# Reading substitutions in a nanobody against FKBP9

The target is the PPIase FKBP-type domain of bovine peptidyl-prolyl cis-trans isomerase FKBP9.

Target sequence: GDFLRYHYNGTLLDGTFFDSSYSRNRTFDTYIGQGYVIPGIDEGLLGVCIGEKRRIVVPPHLGYGEEGRGNIPGSAVLVFDIHVIDFH

Starting nanobody, numbered sequentially along its chain: QVQLQESGGGLVQAGGSLRLSCAASGTIFKYFSTGWYRQAPGKERELVAGISPRGRTEYADSVKGRFTISRDNAKNTVYLQMNSLKPEDTAVYYCAVERGYITRDPDEYDYWGQGTQVTVSS

Computed backbone of the complex, before any changes:
């Protein structure tokens, strides 16, 4: 699978912030397509290009389901704004 | 669930060196970025150095040229070599894997060690 370096902001559908690589002042560097990220992101980043900004809307069944996780309530739709920095 | 254990802290005189180790109970550093963080009394925790799964490194300005982060995947261990230590480097040092809510993790989204004390005397 591809190895991506990217920044992201994560918000709930109503705009409530839940996570960001920018707030950590670090790119997020992960393998894609191998199940290390939530399914909605593994699918949503397919075909992405270096420098691309992409908004990925993740329904609950491709995110954290009815149970949620930490700051993410159950049955939440997640919105990720992704900025791809690099591939390897 | 993976556990992280720091070691190598202690008391050292200014100008001295220490090498911190962060051992993982499972294979995690190969797939997720790792950071060394520090927190001095009364201060906010700050990132000191980071290393990505493919070996890209980054450093806080305050430690550039003095500290080096490295990784041994075969030993599931990340290191922080700290040279030319100063009293302002005194802190509890933590290793951590910050995964965020973008990752698939059934237990926790971040893993943190318990920390190791570094004290630099003048």

Every structure and outcome here comes from computer prediction, with nothing measured in an assay.

## F32Y

We begin with F32Y in CDR1, which is predicted to bind worse than the starting baseline. Phenylalanine rests against the target's Y36. Tyrosine keeps that contact and adds a hydrogen bond to the Y36 backbone, while the nanobody's L47 leaves target R26. Perhaps the new bond does not repay the cost of taking a hydroxyl out of water. We keep F32.

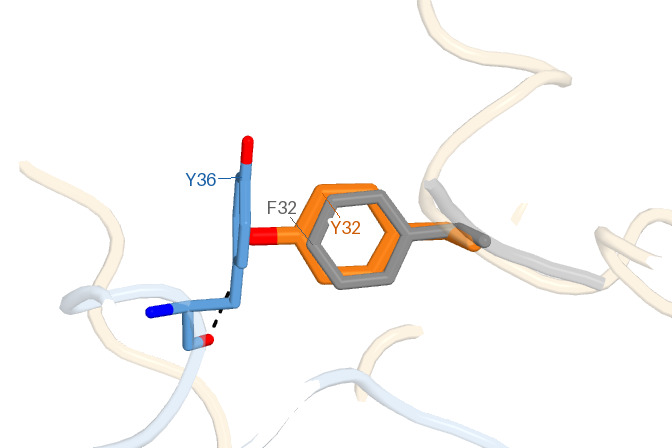
F32Y beside target Y36, with the old side chain gray, the new one orange and the target blue. Here and below, any dashes link polar atoms that lie close in one sampled model; the text goes by what most predictions agree on, which may be fewer bonds.

## Y31E and T103I

Pairing Y31E in CDR1 with T103I in CDR3 is expected to reduce affinity sharply. In the baseline, the nanobody's Y31 lies against the target's Y31 and Y36, while T103 touches target F28 and hydrogen-bonds through backbone to Y64 and R69. The variant has no reliable pose, so we cannot say which substitution is responsible. Neither stays.

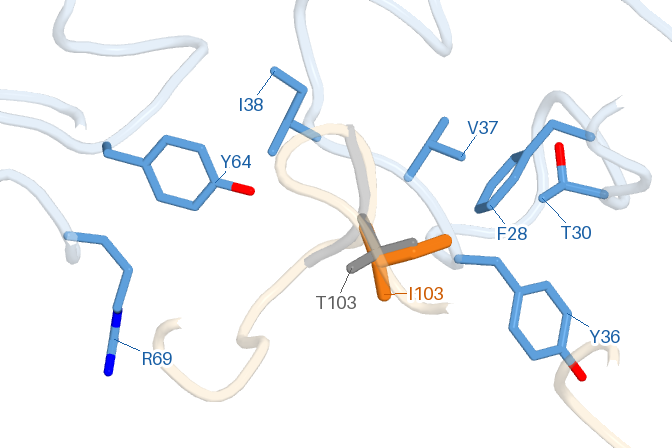
T103I among target F28, Y36, Y64 and R69.

## S52N and R54G

In CDR2, the calculation disfavors S52N with R54G. Serine touches target D29; asparagine hydrogen-bonds to it and also reaches F3. Glycine, however, gives up the arginine's hydrogen bond to target Y31 and most of its contact with F3. The nanobody's R56 also loses its bonds to target T27 and D29. These losses plausibly outweigh the gains, and the baseline stands.

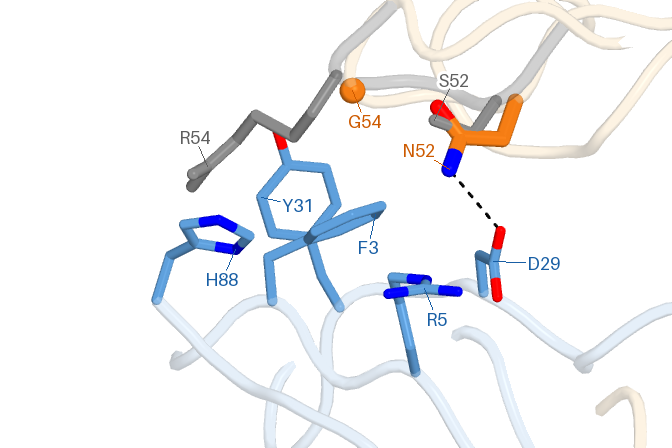
S52N and R54G near target F3, D29 and Y31.

## S52N and P106E

Now S52N comes with P106E in CDR3, and predicted binding is improved. N52 again bonds to target D29 and touches F3, and the nanobody's R56 loses the same bonds. P106 has no consistent partner, whereas glutamate grazes target R69, whose positive charge may suit it. The comparison hints that removing R54 hurt the previous design, but no substitution is isolated. Both N52 and E106 enter the baseline.

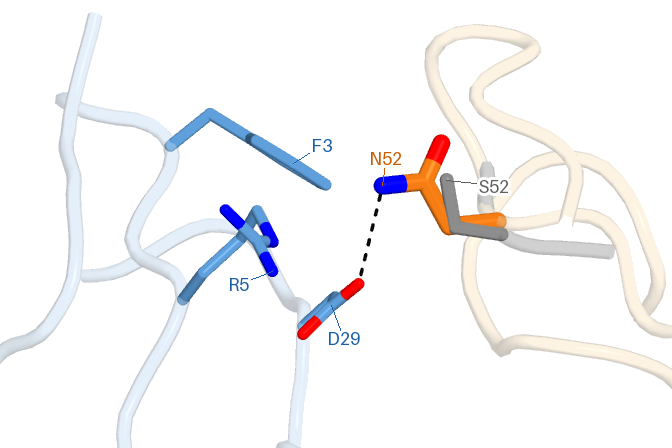
S52N with target F3, R5 and D29.

## S33Y

Back in CDR1, S33Y is expected to enhance affinity. Serine only brushes target R26 and D29, whereas tyrosine settles against R26, and an aromatic face is a good partner for arginine. The nanobody's T34, Y37 and L47 lose their contacts with R26, while its D110 gains a salt bridge to target R24. The exchange appears worthwhile, and we carry Y33 forward.

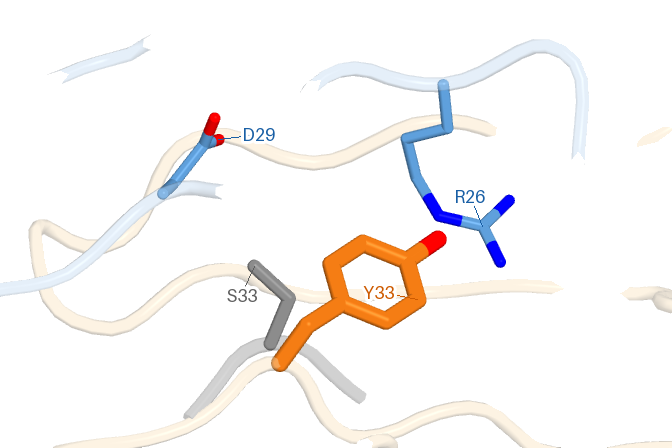
S33Y beside target R26 and D29.

## R104F

With R104F in CDR3, predicted binding is greatly reduced. Arginine lies along target G35, V37 and P39 and makes a backbone-to-backbone hydrogen bond with Y36. Phenylalanine touches V37, I38 and P39, but that bond disappears, as does one from the nanobody's T103 to target R69. A rigid ring may disturb the loop's alignment, so R104 remains.

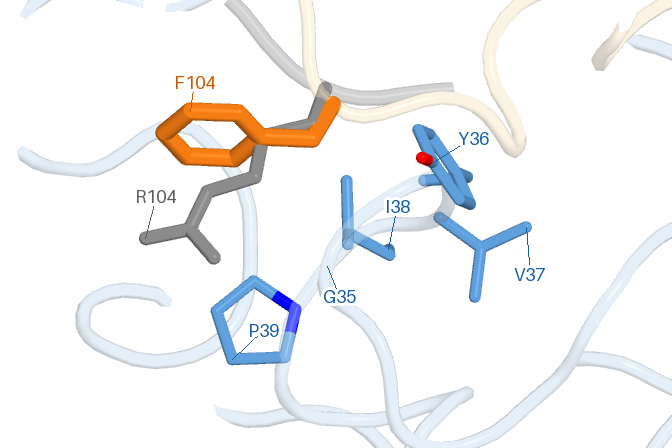
R104F along the target loop from G35 to P39.

## F32L

The CDR1 substitution F32L is strongly disfavored by the calculation. In this baseline, phenylalanine contacts both F28 and Y36 of the target; leaucine's smaller side chain merely skims F28. The nanobody's E108 and Y109 also lose their bonds to target R69 and D19, respectively. Taken with F32Y, this suggests a preference for an aromatic ring without a hydroxyl. F32 stays.

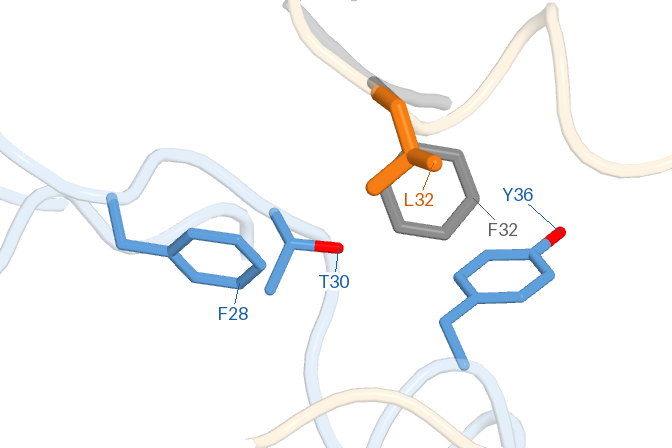
F32L near target F28, T30 and Y36.

## Y33R and P53Y

A design combining Y33R in CDR1 and P53Y in CDR2 is predicted to bind far worse. The original residues meet target R26 and F3, respectively. Arginine could repel R26, and tyrosine could crowd F3 or reshape CDR2, but without a dependable pose these remain guesses. We discard the pair.

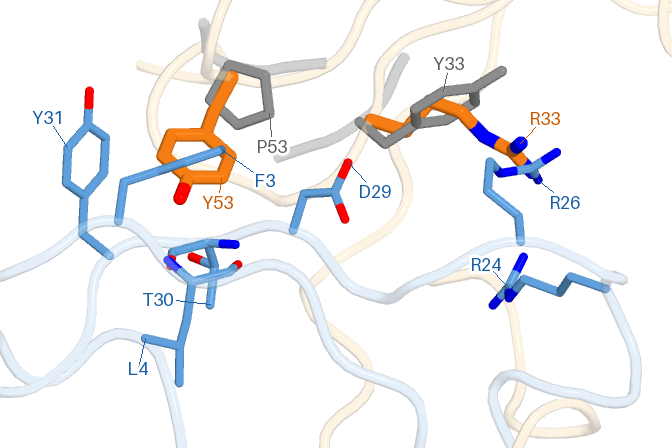
Y33R and P53Y laid onto the earlier design's pose, near target F3, R26 and D29.

## Y101F

Y101F removes a hydroxyl from CDR3 and is expected to reduce affinity substantially. Tyrosine contacts target F18, D19, R69, G70 and I72. Phenylalanine preserves the backbone hydrogen bonds to D19 and Y64 but loses R69 and G70, and the nanobody's G100 no longer bonds to R69. The hydroxyl may help seat the ring against this target loop. We retain tyrosine.

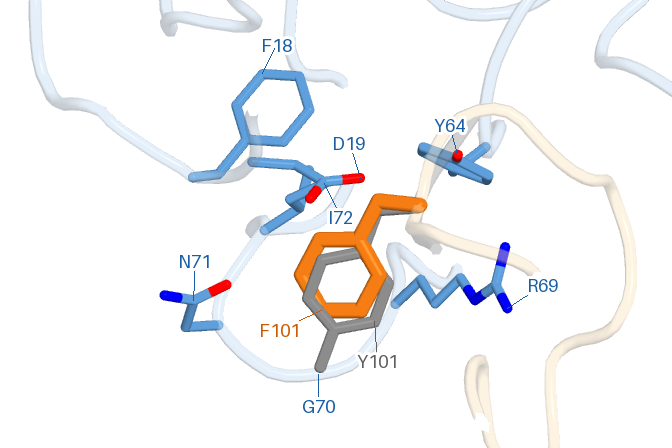
Y101F among target F18, D19, Y64 and the loop from R69 to I72.

## Y101V

At the same position, Y101V also leaves predicted binding much reduced. Valine touches target F18, D19, Y64 and I72 and adds a backbone hydrogen bond to R69, yet its side chain does not cover R69 and G70. Salt bridges from the nanobody's E58 to target R26 and from E98 to R24 vanish too. Both replacements suggest that tyrosine's full reach matters, and the baseline is unchanged.

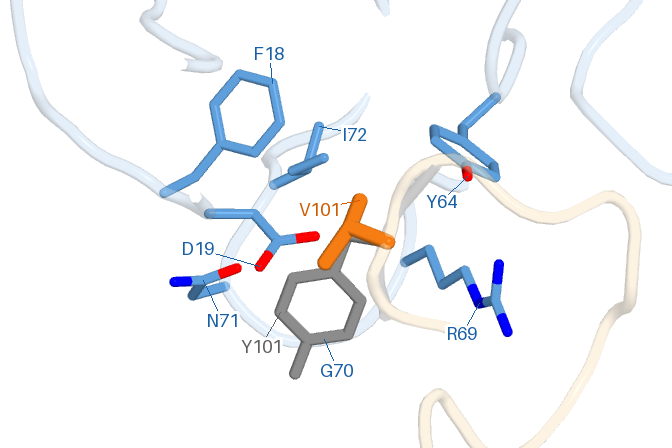
Y101V with target F18, D19, Y64, R69 and I72.

## Y33F

For Y33F in CDR1, predicted binding is essentially unchanged. Either ring lies against target R26, so here the aromatic surface seems to matter and the hydroxyl seems dispensable. The baseline keeps Y33.

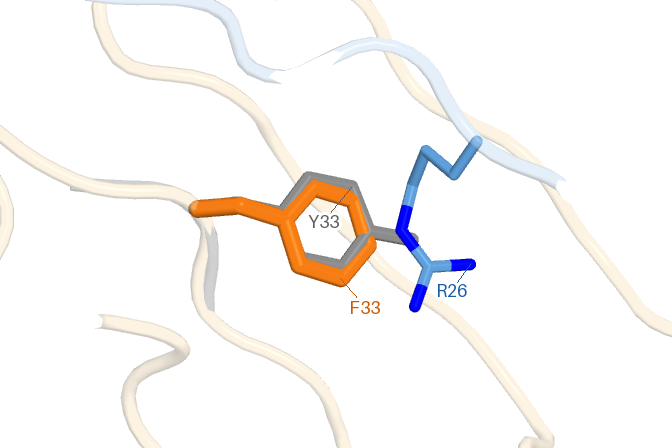
Y33F beside target R26.

## D110R

The calculation heavily disfavors D110R, a charge reversal in CDR3. Aspartate forms a salt bridge with target R24, whereas arginine finds no lasting partner, and the nanobody's E98 loses contact with R24 as well. Replacing attraction with repulsion is a likely explanation. D110 stays.

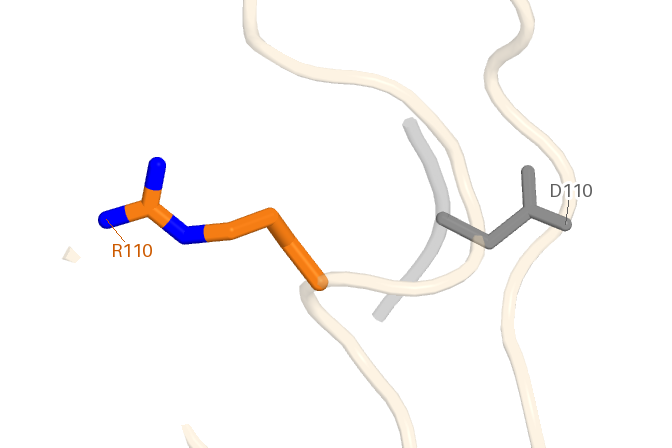
D110R, with the old binder laid onto the new pose and no target residue close enough to draw.

## P53K and R104P

Together, P53K in CDR2 and R104P in CDR3 are predicted to bind much worse. In the baseline, P53 touches target F3 and R104 bonds to the Y36 backbone. Proline lacks a backbone amide hydrogen and could break that pairing, but the pose is too uncertain to assign blame. Neither is kept.

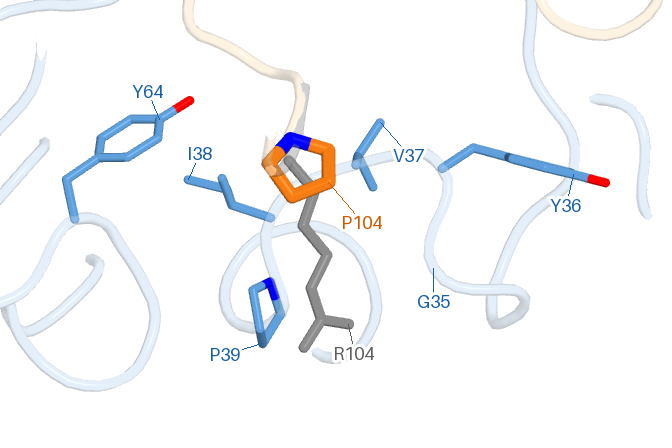
R104P beside target G35 to P39 and Y64.

## I102L

The CDR3 substitution I102L is expected to reduce affinity by a large margin. Isoleucine occupies a hydrophobic pocket formed by target Y6, Y8, F28, I41 and F80, with a backbone hydrogen bond to I38. Leucine keeps all of this and adds V37, so the local contacts do not explain the result. One clue is that the nanobody's R104 loses its backbone bond to target Y36, as though different branching shifts the loop. We keep isoleucine.

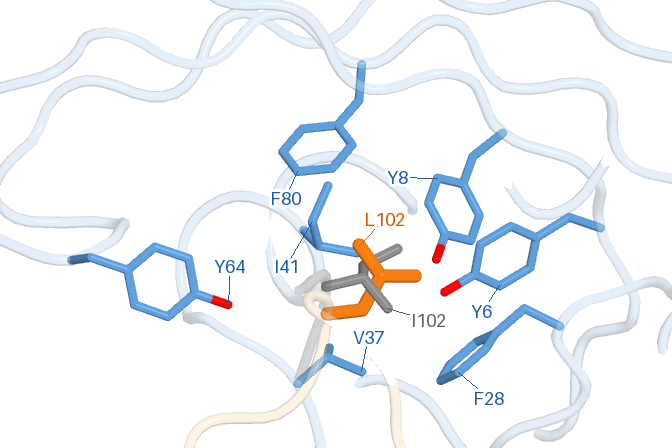
I102L among target Y6, Y8, F28, V37, I41 and F80.

## R99L

With R99L in CDR3, the design is predicted to bind better. Arginine sits close to the target's equally positive R69, while leucine makes only light contact with R24, F28 and R69. The nanobody's I102 gains a backbone hydrogen bond to target Y64, although F32 leaves target F28. Relief of repulsion probably matters more than new packing. L99 joins the baseline.

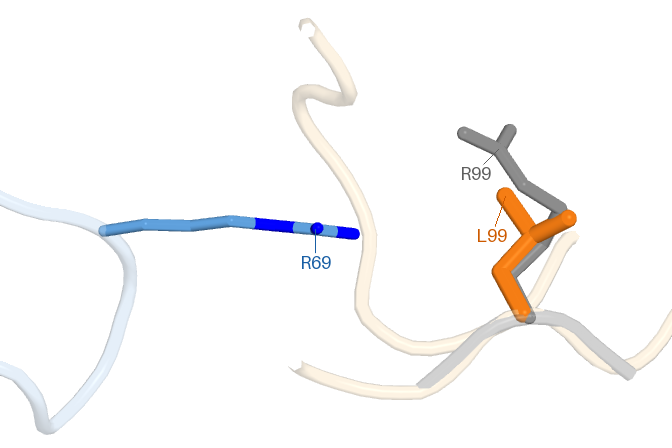
R99L near target R69.

## G100A

Next door in CDR3, G100A is strongly disfavored by the calculation. Alanine keeps glycine's backbone bond to target R69 and adds contact with F28. The nanobody's Y101 gains hydrogen bonds, but I102 loses its bond to target Y64 and D110 its salt bridge to R24. Even a methyl group may force this loop to rearrange, so glycine remains.

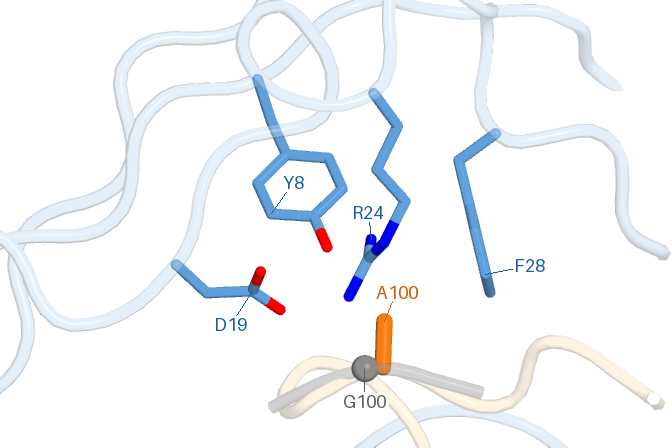
G100A among target Y8, D19, R24 and F28.

## What this target wants

The best design carries S33Y, S52N, R99L and P106E. Its modelled interface is confident, and it is predicted to bind far better than the start.

Final sequence: QVQLQESGGGLVQAGGSLRLSCAASGTIFKYFYTGWYRQAPGKERELVAGINPRGRTEYADSVKGRFTISRDNAKNTVYLQMNSLKPEDTAVYYCAVELGYITRDEDEYDYWGQGTQVTVSS

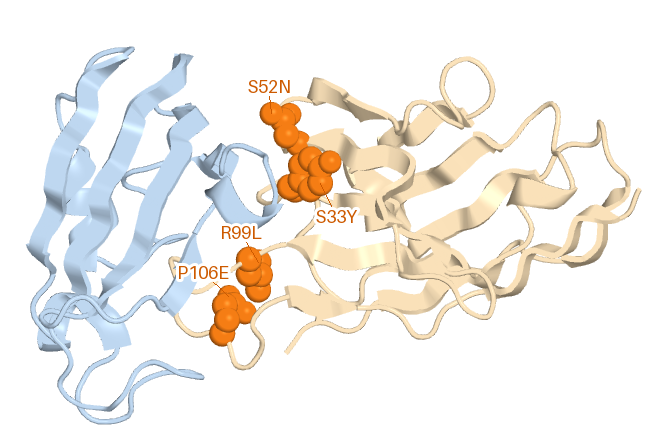
The final complex, with the target pale blue, the nanobody pale orange and the side chains that differ from the start as orange spheres.

The predictions favor an interface centered on CDR3: glycine at 100, tyrosine at 101 against the target's R69 loop, isoleucine at 102 in the hydrophobic pocket, and arginine at 104 with its backbone paired to target Y36. Even conservative substitutions at 100 to 102 are disfavored.

Around that core, they favor phenylalanine at 32 against target Y36 and an aromatic ring at 33 against R26. N52 bonding to target D29, with R54 retained, and E106 near R69 are supported only in combination.

Finally, the target's arginines appear to set the charge preference: acidic D110 facing R24 and neutral leucine at 99 near R69. Avoid positive charge at those positions, and be wary of added contacts that cost the CDR3 backbone its hydrogen bonds.